# Editing a minibinder against a Bacillus cereus group phage protein

The binder covers a surface of a phage protein from the Bacillus cereus group where helices meet a long loop. Isoleucine, methionine and phenylalanine side chains lie there among polar and charged ones. The binder itself is a helical minibinder of 84 residues.

Target sequence: MQNRLSTNLIGIIEGLVKDNKTLAKYLENNVSNPLTCKSFVDSEKYDCTKLIMTKVFPFPFDVDSTLQEGSQVRVFYYSGEMNTDTVVRDSLVVFDIILAKSLWLINDGKPSLRPYDIADEIMKHFRDKSITGVGRLHFIEFSHLMVNEKFSGIRLFAEVTDFVANDI

Starting binder: GDRSFLDRALDNLEERAEYNLEQVGEDPDGAEEALREFRSKLREIRRGDEDEDIEDQLRRAYEAFQEFQRRLQEFARRRSSSSS

Modelled complex:
Amino acid sequence: MQNRLSTNLIGIIEGLVKDNKTLAKYLENNVSNPLTCKSFVDSEKYDCTKLIMTKVFPFPFDVDSTLQEGSQVRVFYYSGEMNTDTVVRDSLVVFDIILAKSLWLINDGKPSLRPYDIADEIMKHFRDKSITGVGRLHFIEFSHLMVNEKFSGIRLFAEVTDFVANDI
Amino acid sequence: GDRSFLDRALDNLEERAEYNLEQVGEDPDGAEEALREFRSKLREIRRGDEDEDIEDQLRRAYEAFQEFQRRLQEFARRRSSSSS
Repeated sequence: MQNRLSTNLIGIIEGLVKDNKTLAKYLENNVSNPLTCKSFVDSEKYDCTKLIMTKVFPFPFDVDSTLQEGSQVRVFYYSGEMNTDTVVRDSLVVFDIILAKSLWLINDGKPSLRPYDIADEIMKHFRDKSITGVGRLHFIEFSHLMVNEKFSGIRLFAEVTDFVANDI
Repeated sequence: GDRSFLDRALDNLEERAEYNLEQVGEDPDGAEEALREFRSKLREIRRGDEDEDIEDQLRRAYEAFQEFQRRLQEFARRRSSSSS
């Protein structure tokens, strides 16, 4: 018996990190030029799936005990609608981009803000992708996340669009 | 699928724990025990009930990792805060 909600969320996370060194650089490099600094992420041996459960997590952020400088992404279901027959038809998945405020200002050639750049990278990464079992993600909204004095971020809202083909 | 993702996630956590232990240096008194306890918890999760939600399995693993990290920070503070 398959758990489609969990399997689909896992697929979204695997899709996000797969071959995404740009995201890995933003999340791993705690310097003001995360994309152009010398980075272990540049190694041909670097495996972007190492972000799973170290920087990219399948559950909400708990404000808590281990405060350290860093960036992370939390991916989870915000809500879902089950229409006429208990099948989930529309789901909202959120990407919570959370980082220390000290890591916001970056410059890889021109000034920018790390959380918005990460948001742009996430949205760009999914633009032309269909994820098995999930379909395409349609990003519909973002909002600020107020976490605490030292941490803040951005919440991206994505609607999961199941592709239904009528094979007649 | 799900099992492959769980195993990958647990491997990633274990690798990060081992790396962090190495940064503290040798510890005859307790950090190795903390690592052993953490590894034991991960083994429990790997062998766990397949009916358990994978998100709950991952959350338990991360909580165990955070506990290991807290203990390791305590050892590092005592052993080697050397200078500033």

At the start, binder helix 1 lies against target residues including I10, E14 and T49 to T54, while helix 3 reaches I10, M53, F57 and F59. Each step edits the baseline, the best design so far, and is compared with it. All structures and binding effects here are predicted by computation, not measured in a laboratory.

## Step 1: L58F

Binder L58, in helix 3, rests against target M53. Replacing it with phenylalanine is predicted to weaken binding, so leucine stays. The ring reaches target M53 and P58, but binder D2 and I54 lose their contacts, and binder R16 nears the like-charged target K55. The extra bulk may shift how the binder sits.

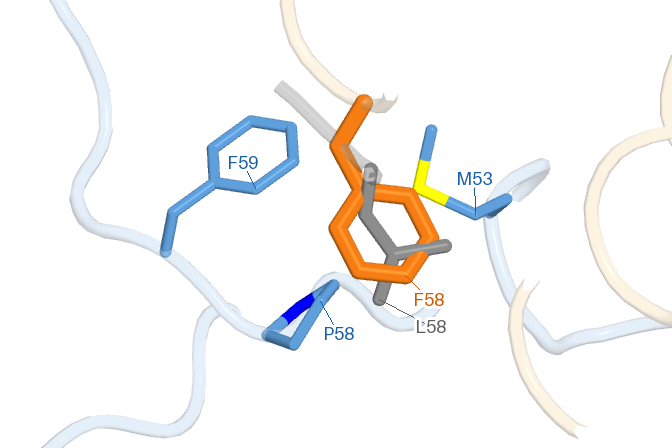
L58F beside target M53, P58 and F59, with the old side chain gray, the new one orange and target residues blue. The close-ups each come from a single predicted structure, whose polar contacts are dashed; the text counts only contacts that most of the models share.

## Step 2: A9L

Binder A9, in helix 1, also touches target M53. Leucine here is strongly disfavored by the calculation and is dropped. The variant has no reliable placement on the target, perhaps because the space holds a methyl group and little more.

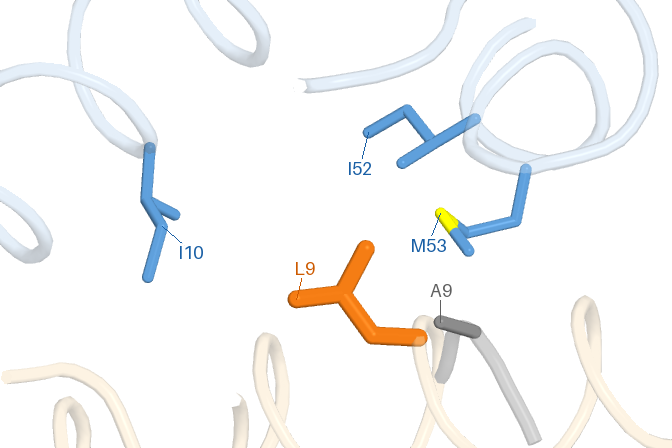
A9L with target I10, I52 and M53.

## Step 3: F5W and L58M

Binder F5, nestled among target I10, I13, E14 and I52, becomes tryptophan, while L58, against target M53, becomes methionine. The pair is computed to be unfavorable and is not kept. Both new side chains retain those partners. Binder Y62 gains a hydrogen bond to target R74 but leaves M53, binder D2 loses its bond to target T7, and binder R16 approaches target K55. The new shapes may disturb neighboring contacts, though neither edit can be blamed alone.

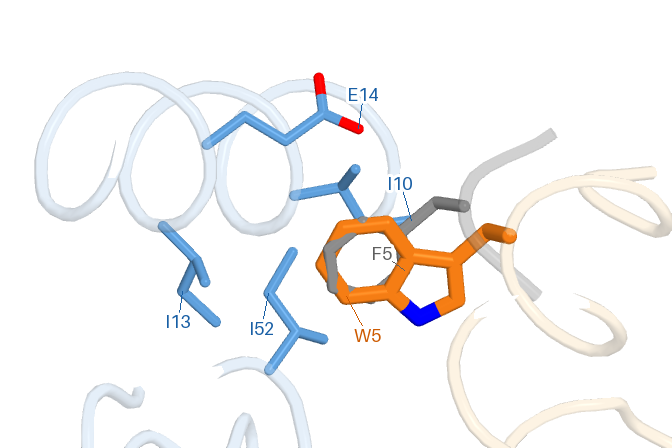
F5W among target I10, I13, E14 and I52.

## Step 4: R59A

Binder R59, in helix 3, only grazes target F59. Alanine is predicted to be tolerated, with essentially no change, and the baseline stands. A59 makes no lasting contact, and binder R16 again nears target K55. The arginine seems to contribute little in this baseline.

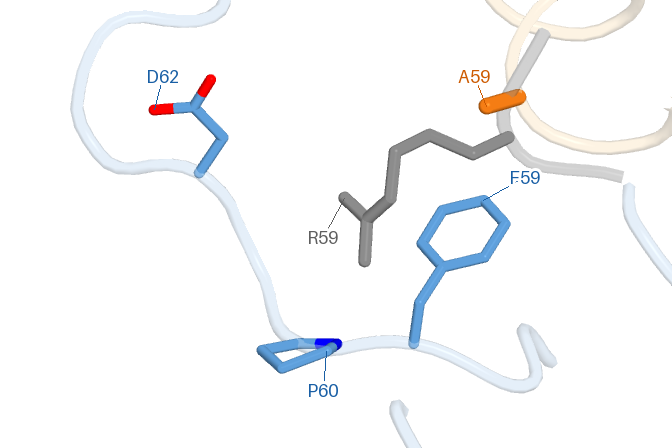
R59A near target F59, P60 and D62.

## Step 5: D53E and L58K

Binder D53, a loop residue hydrogen-bonded to target S6, becomes glutamate, and L58, on target M53, becomes lysine. Together they are predicted to be very damaging and are discarded. No dependable complex emerges. Placing a charge against methionine is a plausible cause, although the loop edit may contribute.

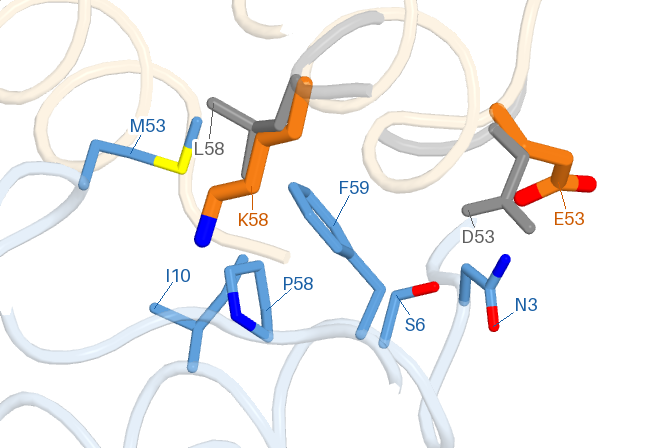
L58K and D53E laid onto the baseline pose, near target S6, I10, M53 and F59.

## Step 6: Q66P

Binder Q66, in helix 3, brushes target S65 and T66. With proline there, the design is predicted to bind far worse, so glutamine remains. The bound arrangement becomes uncertain. Proline lacks the backbone NH used in helical hydrogen bonds and probably distorts the helix.

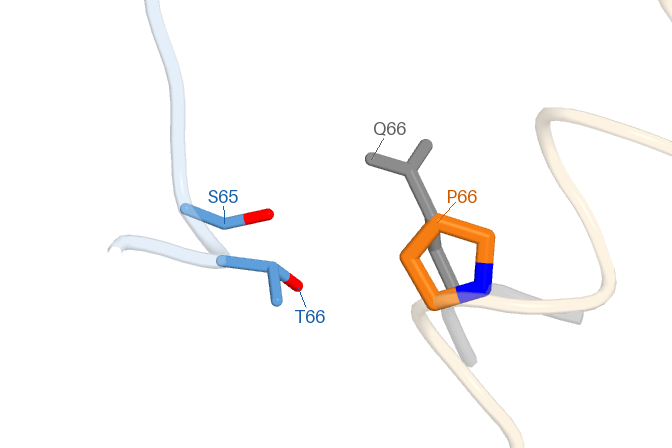
Q66P superimposed on the baseline pose, beside target S65 and T66.

## Step 7: D2E and S40E

Binder D2, in helix 1, hydrogen-bonds to target T7, while binder S40, in helix 2, has no steady target partner. Changing both to glutamate is predicted to be advantageous and gives a new baseline. E2 forms a salt bridge with target R4, hydrogen-bonds to S6 and lies against I10. Meanwhile binder I54 leaves target I10, and binder R16 nears target K55. Glutamate's longer reach at position 2 may explain the gain, but E40, still without a target contact, is not tested separately.

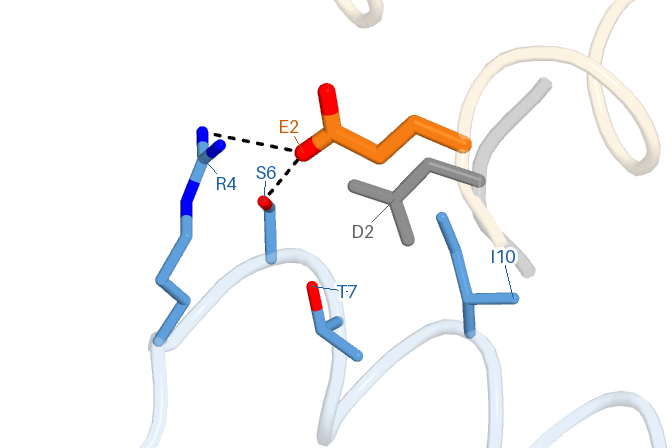
D2E with target R4, S6, T7 and I10.

## Step 8: F5V and R8Y

Binder F5, in the target's isoleucine cluster, becomes valine, and R8, which touches and hydrogen-bonds to target T49, becomes tyrosine. The calculation strongly disfavors the pair, and the baseline is unchanged. The binder finds no convincing position. Valine may underfill the cluster, and tyrosine removes a positive charge near target D47.

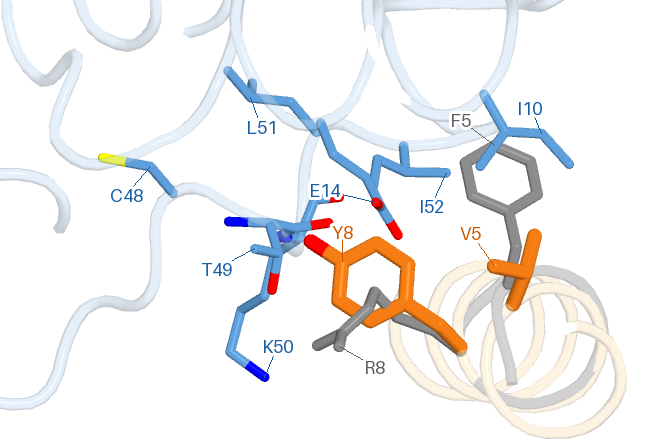
R8Y and F5V laid onto the baseline pose, near target I10, E14, T49 and I52.

## Step 9: F5L

Binder F5, against target I10, I13, E14 and I52, now changes alone, to leucine. This is predicted to weaken binding greatly and is not adopted. The complex cannot be modelled with confidence, which suggests that hydrophobicity without the ring's size and flat shape is insufficient.

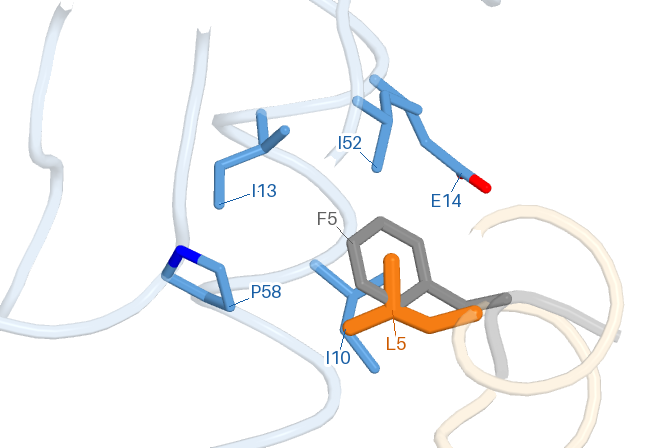
F5L among target I10, I13, E14, I52 and P58.

## Step 10: E55D and Q66E

In binder helix 3, E55 skims target F59, and Q66 skims target S65 and L67. Changing them to aspartate and glutamate, respectively, is computed to be highly unfavorable, and neither is kept. No trustworthy pose results. Such light contacts do not explain so large an effect.

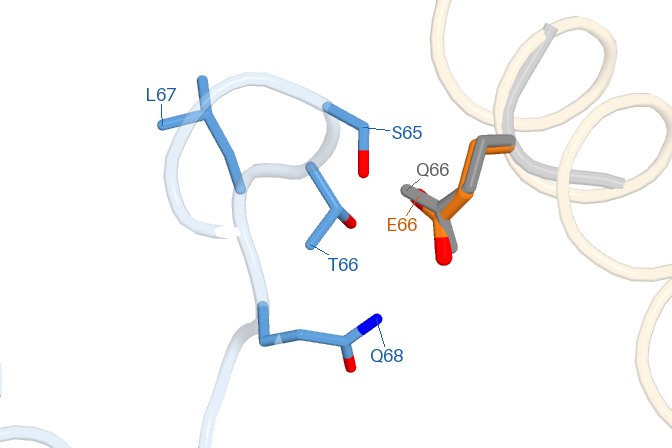
Q66E overlaid on the baseline pose, with target S65, T66, L67 and Q68.

## Step 11: L58S

Binder L58, on target M53, becomes the small, polar serine. The variant is predicted to bind worse and is set aside. S58 touches target M53 and F59, but probably covers these nonpolar side chains less well than leucine does.

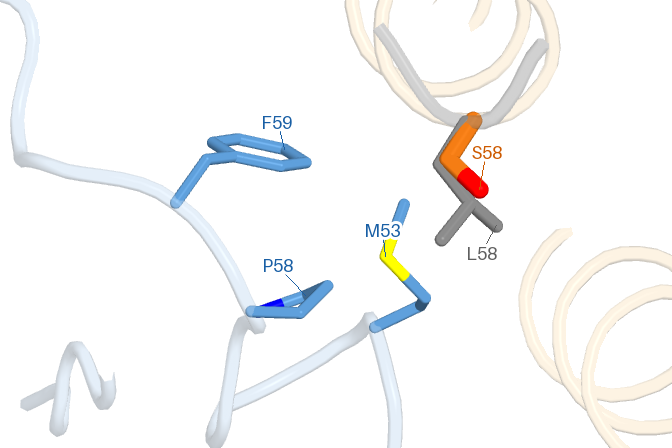
L58S beside target M53, P58 and F59.

## Step 12: F5Q and Q66L

Glutamine replaces binder F5 among the target isoleucines, and leucine replaces binder Q66 at the fringe of target S65 and L67. The edits are predicted to be severely damaging, so the baseline holds. No clear binding mode remains. Loss of the ring could suffice, given step 9, but the share of Q66L is unknown.

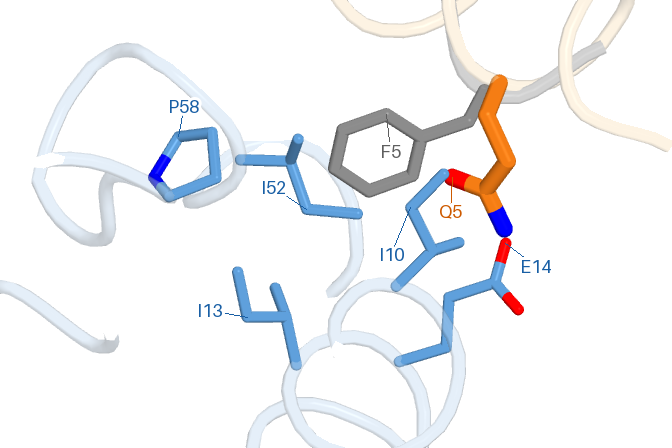
F5Q laid onto the baseline pose, among target I10, I13, E14 and I52.

## Step 13: F5D

Aspartate takes the place of binder F5 against target I10, I13, E14 and I52. It is heavily disfavored by the calculation and is dropped. The binder's position is unresolved. A short carboxylate would likely cover the isoleucines poorly and repel target E14.

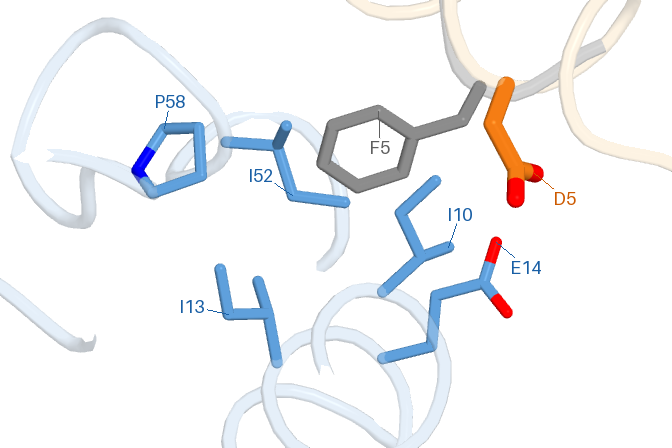
F5D superimposed on the baseline pose, with target I10, I13, E14 and I52.

## Step 14: L58F and R59Q

Binder L58 contacts target M53, and in this baseline binder R59 leans on target F59. Changing them to phenylalanine and glutamine is predicted to weaken binding sharply, and both are discarded. F58 reaches target M53, P58 and F59, binder Y62 hydrogen-bonds to target R74, and Q59 has no stable partner. Crowding at position 58 may combine with the lost arginine contact. Touching more residues need not mean fitting better.

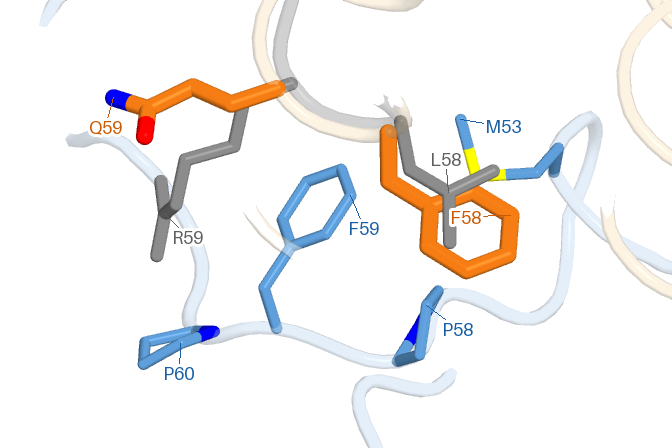
L58F and R59Q with target M53, P58, F59 and P60.

## Step 15: N12P

Binder N12, in helix 1, hydrogen-bonds to the backbone of target T49 and I52 and rests on K50. Proline is computed to be very unfavorable, so asparagine stays. No well-defined complex forms in the model, probably because proline both removes those bonds and bends the helix.

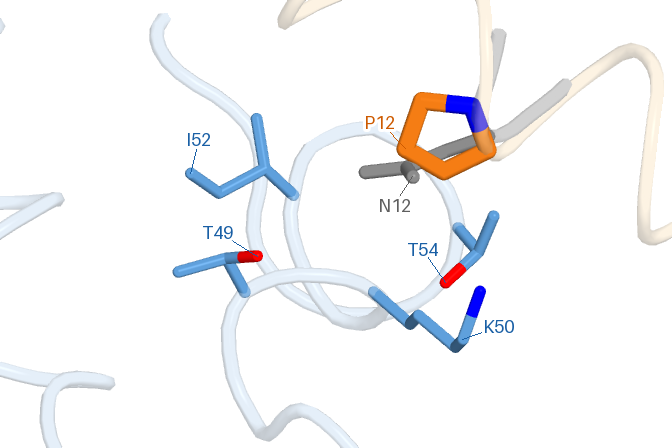
N12P overlaid on the baseline pose, near target T49, K50, I52 and T54.

## Step 16: Y62H and S83N

Binder Y62 lies on target M53 and F57 and hydrogen-bonds to Q68, while binder S83, at the end of helix 3, has no regular target contact. Changing them to histidine and asparagine is predicted to strengthen binding, and both join the baseline. H62 gives up the hydrogen bond but touches target F59 as well as M53 and F57, and N83 stays unengaged. The smaller ring may suit this aromatic loop, though the two edits are not separated.

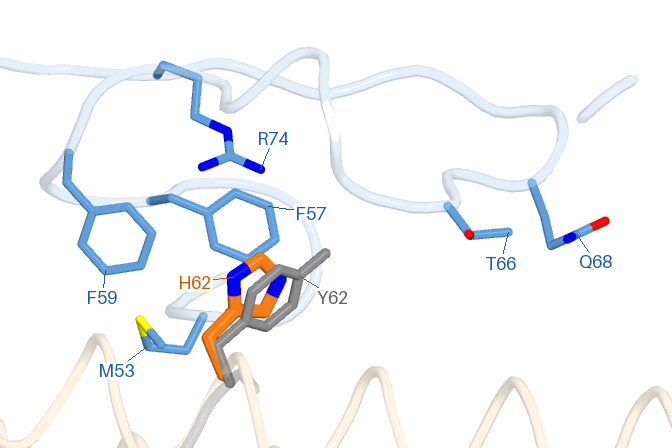
Y62H with target M53, F57, F59 and Q68.

## Step 17: E14V

The binder's own E14, in helix 1, makes no persistent contact with the target. Valine is favored by the calculation and is carried forward. V14 makes none either, so the contacts do not explain the gain.

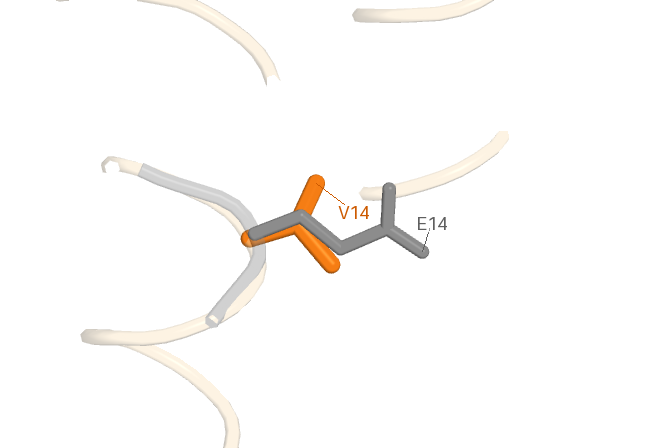
E14V on the binder, with no target residue close enough to be drawn.

## The design with D2E, E14V, S40E, Y62H and S83N

The best design carries these five edits. It is predicted to bind far better than the start, and its interface is modelled with confidence.

Final binder: GERSFLDRALDNLVERAEYNLEQVGEDPDGAEEALREFREKLREIRRGDEDEDIEDQLRRAHEAFQEFQRRLQEFARRRSSSNS

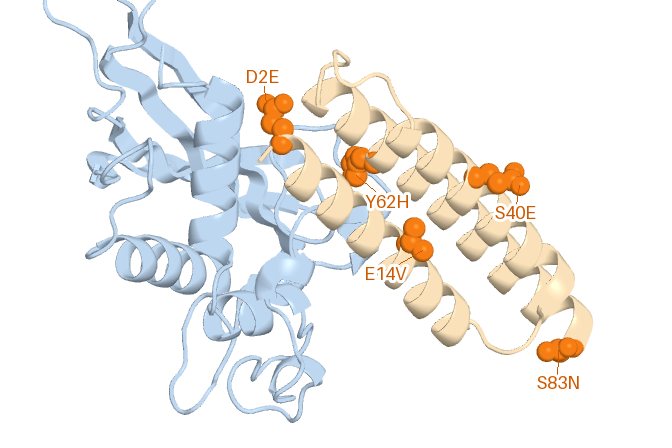
The whole final complex, with the target pale blue, the binder pale orange and side chains that differ from the start as orange spheres.

## What this target wants from a binder

On binder helix 1, the predictions favor phenylalanine at position 5, against target I10, I13, E14 and I52. They also favor a small residue at position 9, which joins binder L13 on target M53, and asparagine at 12 to bond with the target backbone. Salt bridges surround this center: binder E2, R8, E15 and R16 pair with target R4, D47, K50 and E28, respectively.

On helix 3, they favor leucine at 58 and, in the combination tested, histidine at 62, which together cover target M53, F57, F59 and F61. In the final model, binder R59 also lies on target F59 and bonds to the P60 backbone, and binder R70 pairs with target D64.

The predictions argue against replacing binder F5, enlarging A9, putting an aromatic, small polar or charged residue at 58, or placing proline within either contacting helix. Positions with little or no target contact can move the prediction in either direction, so they also deserve testing.